The site on this bacterial lysozyme posed a mixed chemical problem: a binder had to cover exposed methionine, leucine, valine and proline side chains while accommodating the polar groups and positive charges among them. That surface ran across helices and the loop between them.

Target sequence: MKISKKGLDLIKYFEQLRLTAYYCPANVLTIGYGHTGHDVHEGLTITQEHATDLLLDDVARFETCVNHTISKPLTQNQFDALVSLAYNIGETAFSRSTLAKEINQDPTSKAVRQQYMLWVKAKGRVLPGLVVRRSKELALYFA

Starting minibinder, 63 residues: SDYDAVSERIQDPVRELVRQGHFEAALLLLMTQLGVDDKAEFARRYPEFARDLAERAPPGLLQ

Here is the predicted structure of the unmutated complex.
């Protein structure tokens, strides 16, 4: 499966858009919705359309991750939500998660809600912004 | 009881958000867990959660 416009718009809603190259906190040149690579140099400026194209290319490995990890048929909304989650938490965390195991048993289970909403911490602290992000992703998942 | 509707693993983050004063996020976490998207329905179906949050939160949380 591939991410739809709904899924891409969900990622864009939570990722900060930058149209001019900047240094992220790890001192890596970054542009768009968090894109890095050899194509990013100081002073680079792109359009929002180009930033969207870069995001679509960058999400491909998370699409692959969800496609390889989940053996049950997914709706487009379920797939989009899971790609958005994997994009935020990382491929390894998603593929090893109890959430992925619960989805492989029953994509509509109450346990999916419980496991999905556990992904609300950064550096050992619960962040209100992650609660909002997980809630909007999960609303898409069950839509 | 209402607390049987969510695991302790979910209740821990809710309590942490309450301690931090993030009452809207705590409510959102509970409502999302329970599959409820309306505050009035939440209060009707889960009166123990609603009462416990309202006792700690500023007025109007459940409005």
């Amino acid at each position: 499966m591939k991410i739809s416009k709904k899924g891409l718009d969900l990622i864009k809603y939570f990722e900060q858009l930058r149209l001019t190259a900047y240094y992220c906190p790890a001192n890596v040149l970054t542009i768009g919705y968090g894109h890095t690579g050899h194509d990013v140099h100081e002073g680079l400026t792109i359009t929002q359309e180009h930033a969207t194209d870069l995001l679509l290319d960058d999400v491909a490995r998370f699409e692959t991750c969800v496609n390889h990890t989940i053996s049950k048929p997914l709706t487009q909304n379920q797939f989009d939500a899971l790609v958005s989650l994997a994009y935020n938490i990382g491929e390894t965390a998603f593929s090893r998660s109890t959430l992925a195991k619960e989805i492989n048993q029953d994509p509509t289970s109450k346990a999916v809600r419980q496991q999905y909403m556990l992904w609300v911490k950064a550096k050992g602290r619960v962040l209100p912004g992650l609660v909002v992000r997980r809630s909007k992703e999960l609303a898409l998942y069950f839509a | 009881s209402d607390y049987d509707a969510v695991s302790e693993r979910i209740q821990d983050p809710v309590r942490e958000l309450v301690r931090q004063g993030h009452f809207e996020a705590a409510l959102l976490l509970l409502m999302t867990q329970l599959g409820v998207d309306d505050k009035a329905e939440f209060a009707r179906r889960y009166p123990e959660f609603a009462r416990d949050l309202a006792e700690r939160a500023p007025p109007g949380l459940l409005q």

At the start, the binder's first helix ran from target Q114 and L118 to the loop at target V126. Its second helix lay against target M117, P128, V131, V132, S135 and L138. All structures and binding outcomes here came from calculation, and none from measurement.

## Variant 1: L28V

L28V had a strongly negative predicted effect. In the starting design, L28 reached from the binder's second helix to target V131, V132 and S135. With valine, no reliable complex emerged. The shorter, beta-branched side chain probably could not span that patch, and valine also suits helices less well.

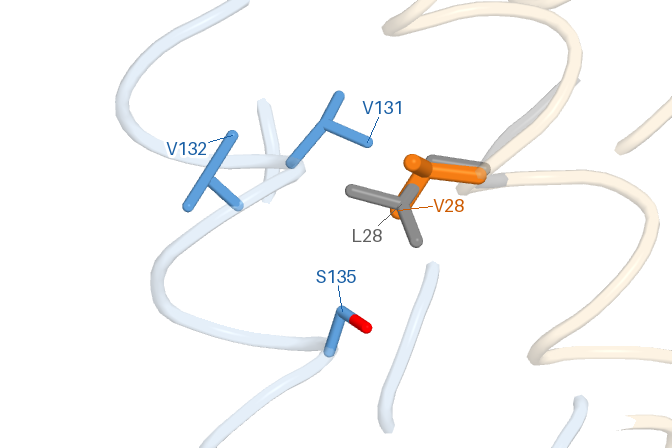
L28V beside target V131, V132 and S135, with the old side chain in gray, the new one in orange and target residues in blue. Throughout, dashed lines are the polar contacts of just the one model drawn; some don't hold up in repeat predictions, and the text doesn't count them.

## Variant 2: T32A

With T32A, predicted binding was much weaker. Binder T32, on the second helix, had rested against target M117, S135 and L138, hydrogen bonding to S135 and, through its backbone, to R113. The variant could not be placed with confidence. Alanine lacks threonine's hydroxyl and branching methyl, and either loss could have mattered.

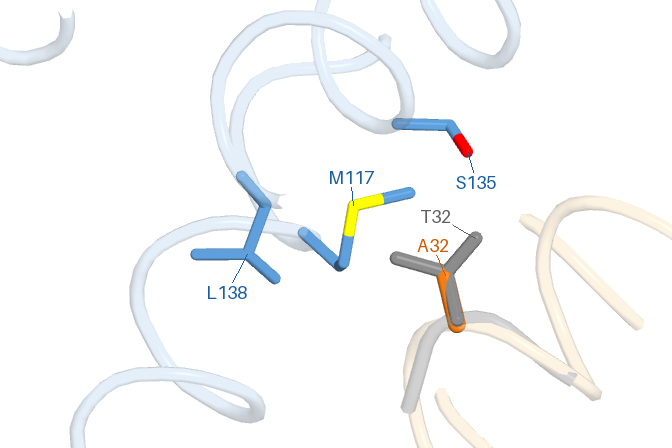
T32A overlaid on the earlier design's pose, with target M117, S135 and L138.

## Variant 3: A5P, Q20M, A25V

Together, A5P, Q20M and A25V were heavily disfavored by the calculation. Binder A5, in the opening loop, had no steady partner, Q20 hydrogen bonded to the backbone of target V126, and A25 sat against target P128. No dependable arrangement remained, so the damage could not be divided among the swaps.

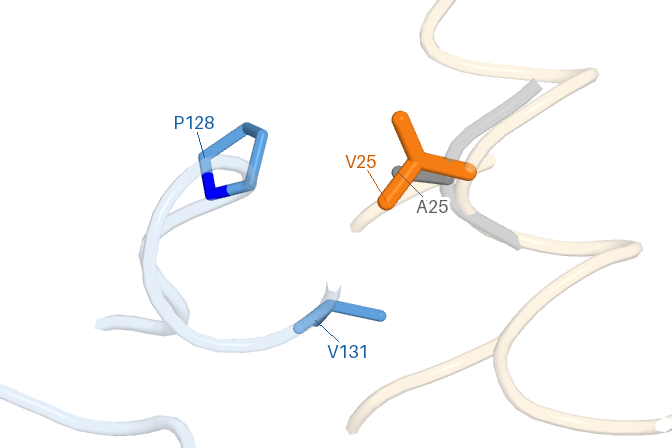
A25V with target P128 and V131.

## Variant 4: Q20M

Q20M alone underperformed badly in silico, leaving the binding geometry uncertain. Methionine cannot reproduce the hydrogen bond from this first-helix glutamine to the backbone of target V126, a plausible cause of the loss. This swap could have sufficed to sink variant 3, so A5P and A25V remained unjudged.

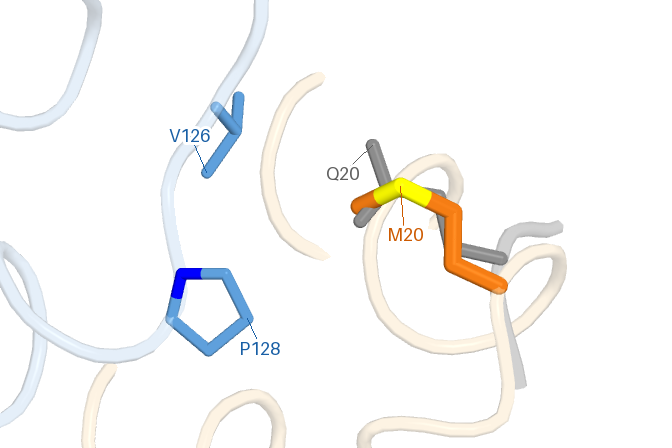
Q20M near target V126 and P128.

## Variant 5: L28R

The calculation strongly disfavored L28R. Leucine's contacts with target V131, V132 and S135 gave way to no well-defined interface. A long, charged arginine was presumably a poor match for the two valines, which offered nothing to compensate for stripping water from it.

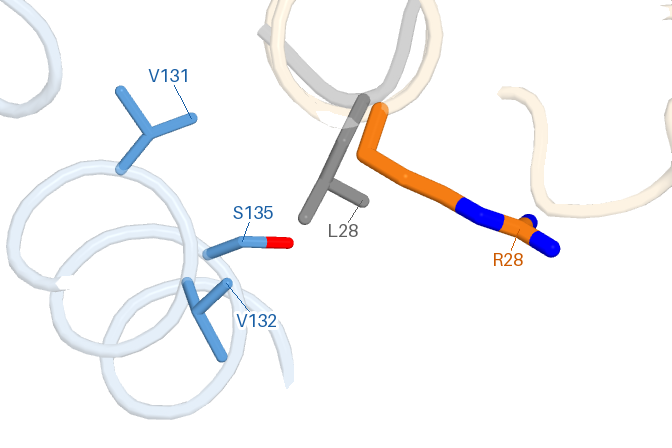
L28R superimposed on the earlier design's pose, with target V131, V132 and S135.

## Variant 6: V14Y, H22E, Q33A

Predicted binding was weaker with V14Y, H22E and Q33A. The binder adopted a different orientation, and its loop residue 22 moved from target P128 to V132. Alanine at 33 lost glutamine's contact with target Q114, while position 14 had no steady partner before or after. No single swap could be blamed.

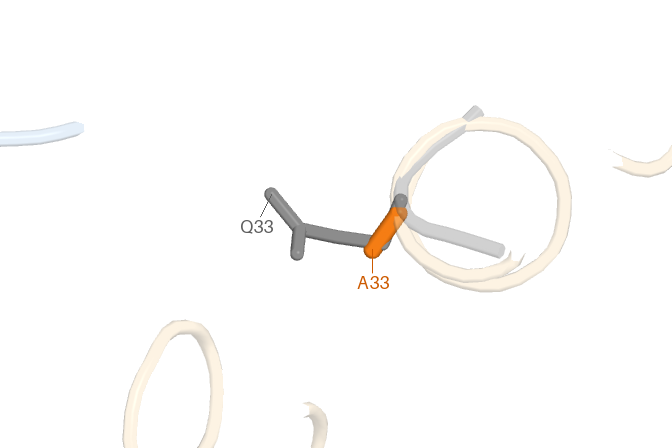
Q33A with the old binder laid onto the new pose, and no target residue near enough to draw.

## Variant 7: I10F, L28R, G35E

Combining I10F, L28R and G35E gave a large negative predicted effect. Binder I10 had leaned on target Q114 and M117, L28 had covered the valine patch, and loop residue G35 had only grazed target R113. The new complex was too uncertain to interpret. Since L28R had been damaging alone, this said little about the other swaps.

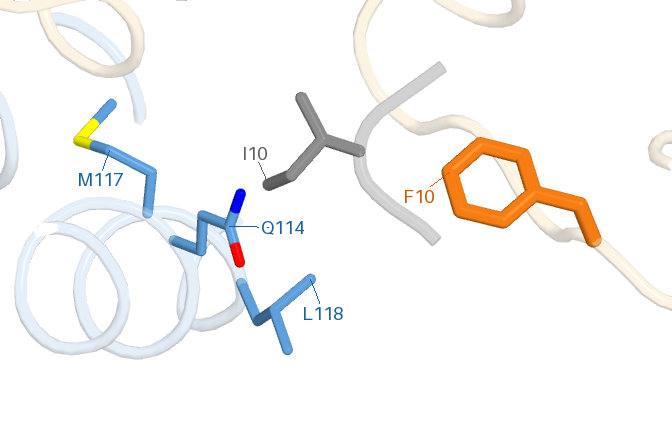
I10F overlaid on the earlier design's pose, with target Q114, M117 and L118.

## Variant 8: A5D, T32V, Q33M

The set A5D, T32V and Q33M underperformed in silico. Binder V32 still touched target M117 and S135 but lost L138 and the hydrogen bonds to S135 and R113. Position 33 traded target Q114 for M117, and D5 merely brushed Q114. Binder R9 also left target L118, and I10 left M117. Valine resembles threonine in shape, making the missing hydroxyl a suspect, though it was not isolated.

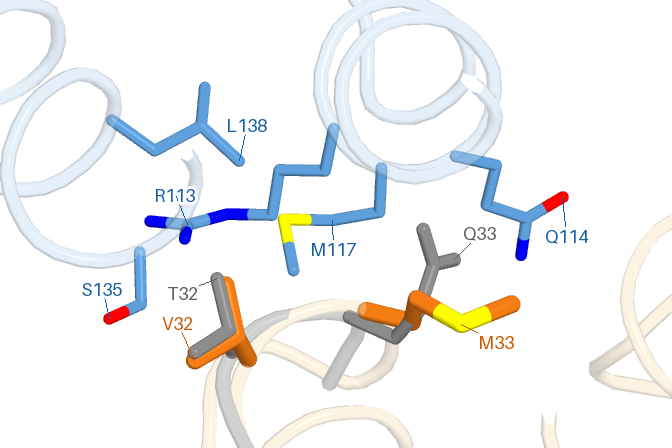
T32V and Q33M with target R113, Q114, M117, S135 and L138.

## Variant 9: L28F

L28F made predicted binding far weaker. Where leucine had fitted against target V131, V132 and S135, phenylalanine yielded no trustworthy placement. Hydrophobicity alone was apparently insufficient: with both a smaller valine and a larger ring disfavored, the patch seemed to select for shape.

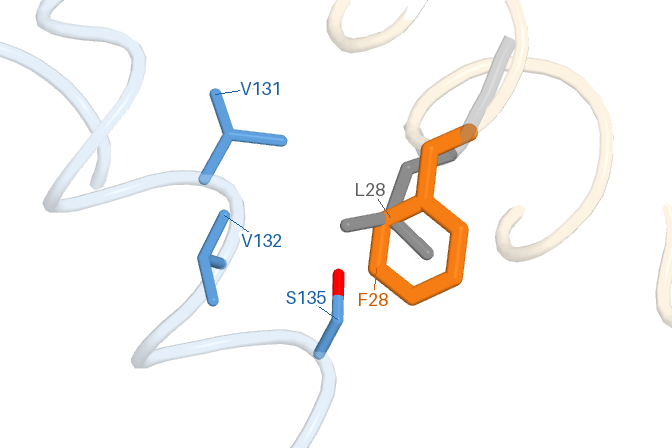
L28F against target V131, V132 and S135.

## Variant 10: R9E

R9E had a positive predicted effect, and this variant replaced the starting design as the current lead. Both arginine and glutamate lay against target L118 from the first helix, so the contacts did not explain the gain. One possibility is that a negative charge better suited a target face bearing R113, K121 and R125, although no salt bridge appeared.

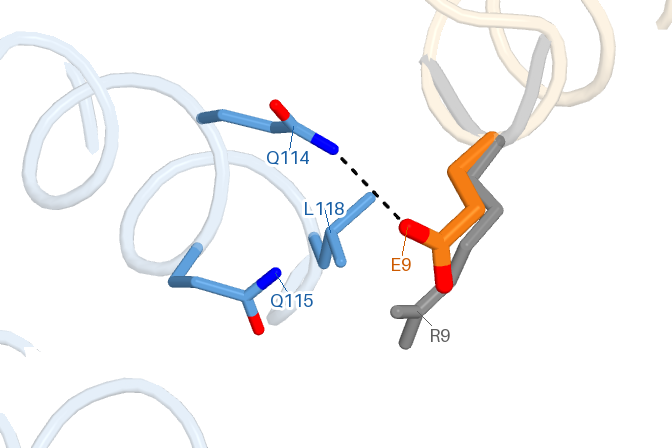
R9E with target Q114, Q115 and L118.

## Variant 11: E9N, I10M, Q20I

Against the new lead, E9N, I10M and Q20I were sharply disfavored by the calculation. Binder E9 had contacted target L118, I10 had met M117 and L118, and Q20 had bonded to the V126 backbone. No convincing complex formed. Losing the charge at 9 or the amide at 20 would fit earlier results, but the swaps came together.

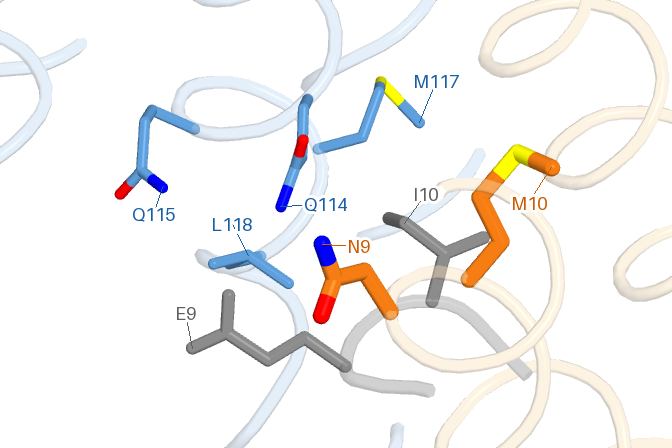
I10M and E9N laid onto the earlier design's pose, with target Q114, Q115, M117 and L118.

## Variant 12: E16K, L17F, L28M

Much weaker predicted binding followed E16K, L17F and L28M. In the lead, binder E16 touched target V126 and hydrogen bonded to its backbone, L17 covered V126 and P128, and L28 held the valine patch. The variant's placement was unresolved, and the charge reversal could not be separated from the two changes in shape.

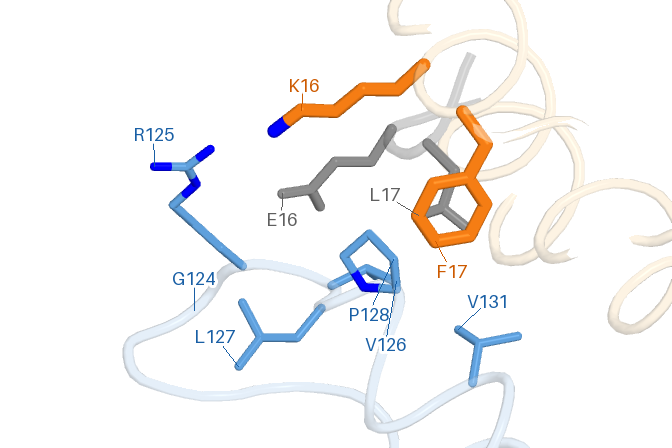
L17F and E16K with target G124, R125, V126, L127, P128 and V131.

## Variant 13: T32A

T32A, now on the R9E background, underperformed the current lead in silico. Alanine stayed against target M117 and S135 but gave up L138 and the hydrogen bonds to S135 and R113. Elsewhere, binder A5 gained a backbone hydrogen bond to target Q114, Q33 moved from Q114 to M117, and Q20 lost its bond to V126. Threonine therefore seemed to help seat distant parts of the interface too.

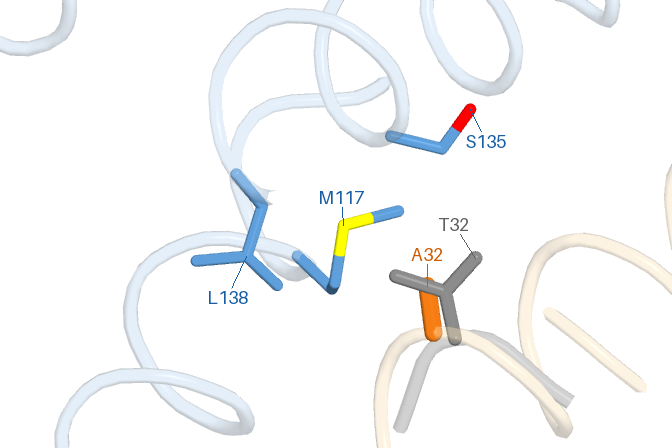
T32A beside target M117, S135 and L138.

## Variant 14: L28E

For L28E, the predicted effect was strongly negative. Glutamate retained target V131 and S135 but lost V132, and binder I10 slipped off target L118. Placing a carboxylate against this largely nonpolar patch probably cost more than those modest contact changes suggested.

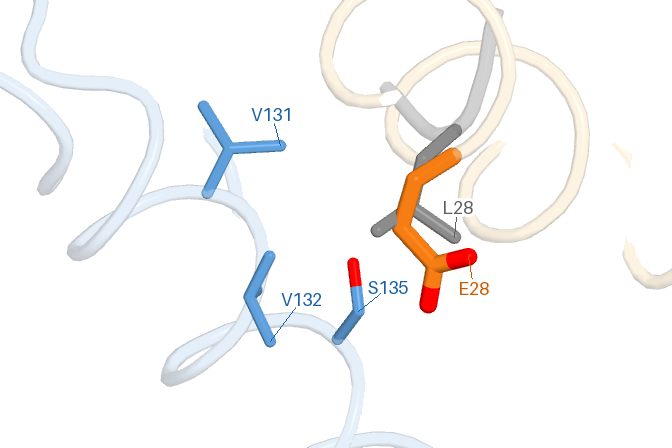
L28E with target V131, V132 and S135.

## Variant 15: E16F, H22I, L29Y

E16F, H22I and L29Y underperformed by a wide margin in silico. The binder shifted: F16 met target P128 instead of bonding to V126, position 22 moved from P128 to V132, and Y29 reached V126 and V131 as well as M117. Binder L17, L28 and D37 picked up target V131, M117 and K110, respectively, while E9 and I10 lost L118 and L17 lost V126. The new packing apparently did not repay what was displaced.

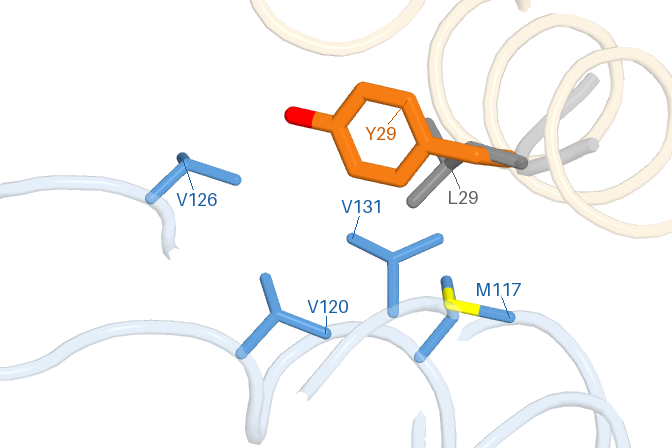
L29Y among target M117, V120, V126 and V131.

## Variant 16: E16R

Predicted binding was far weaker with E16R. Glutamate had touched target V126 and hydrogen bonded to its backbone, whereas arginine produced no credible docking. Its side chain cannot take over as a hydrogen bond acceptor, and it may also have been repelled by K121 and R125 in the target loop.

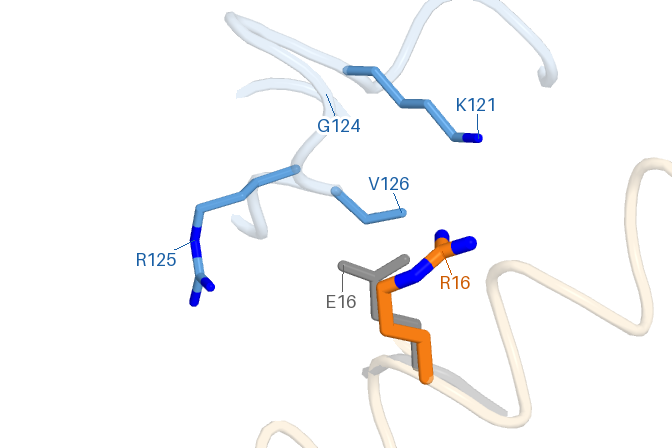
E16R placed on the earlier design's pose, with target K121, G124, R125 and V126.

## Variant 17: E9L

E9L was strongly disfavored by the calculation. Glutamate had rested on target L118, so leucine might have seemed a natural partner, yet no reliable binding mode was found. Leucine lacks both glutamate's negative charge and the polar tip shared with arginine, suggesting that this position needed more than a nonpolar contact.

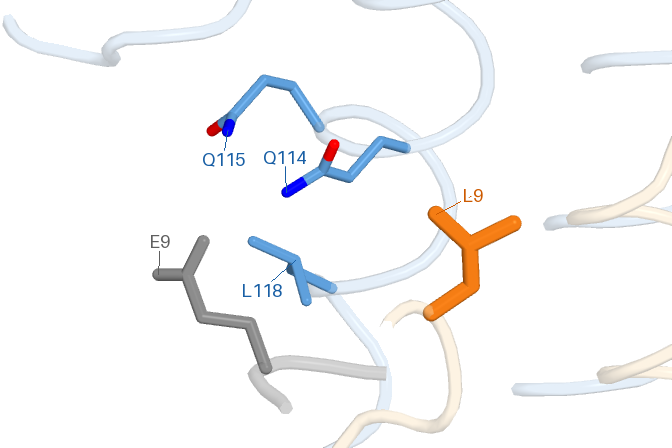
E9L overlaid on the earlier design's pose, with target Q114, Q115 and L118.

## Variant 18: I10V, H22Q, Q33A

With I10V, H22Q and Q33A, the variant far outperformed the current lead in silico, and all three swaps were kept. Binder V10 met target Q114 instead of M117 and L118, Q22 preserved the contact with P128, and A33 only skimmed R113, Q114 and M117. The binder's opening loop engaged target Q114 through backbone hydrogen bonds from A5 and S7 and packing from V6, while T32 lost its backbone bond to R113.

Smaller side chains at 10 and 33 may have made room for that arrangement. No swap was isolated, however, and Q33A had also been part of the disfavored variant 6.

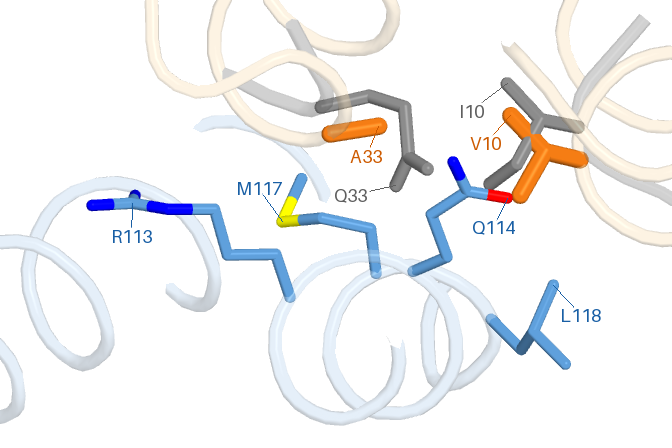
I10V and Q33A with target R113, Q114, M117 and L118.

## What the predictions favored

The best design overall carried R9E, I10V, H22Q and Q33A. Its interface was modelled with confidence, and its predicted binding was far stronger than that of the start.

Final sequence: SDYDAVSEEVQDPVRELVRQGQFEAALLLLMTALGVDDKAEFARRYPEFARDLAERAPPGLLQ

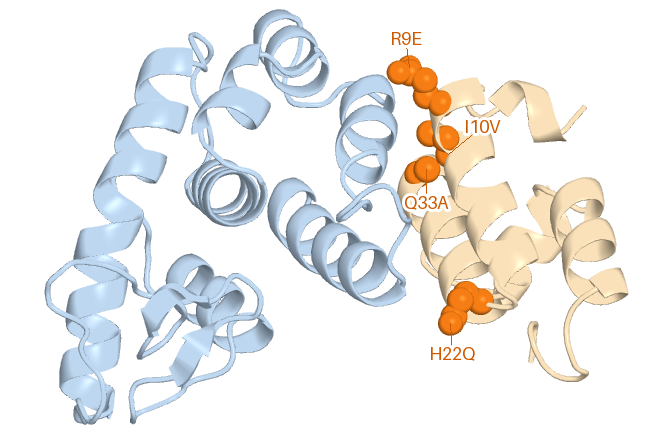
The whole final complex, with the target in pale blue, the binder in pale orange and side chains that differ from the start as orange spheres.

On the binder's second helix, the predictions favored leucine at 28 against target V131, V132 and S135, and threonine at 32, which combined packing against M117 and L138 with a hydrogen bond to S135. On the first helix, they favored glutamate at 16 and glutamine at 20 to engage the backbone of target V126, plus glutamate at 9 beside L118. Binder P13, L17, A25 and L29 supplied further nonpolar contacts, though none was tested alone. Smaller residues at 10 and 33 with glutamine at 22 were favored as a set, accompanied by backbone hydrogen bonds from the binder's opening loop to target Q114.

The changes to avoid, according to the calculation, were altering the size or charge of binder residue 28, removing the hydroxyl at 32, placing positive charge at 9 or 16, and exchanging the polar side chains at 9 or 20 for hydrophobic ones.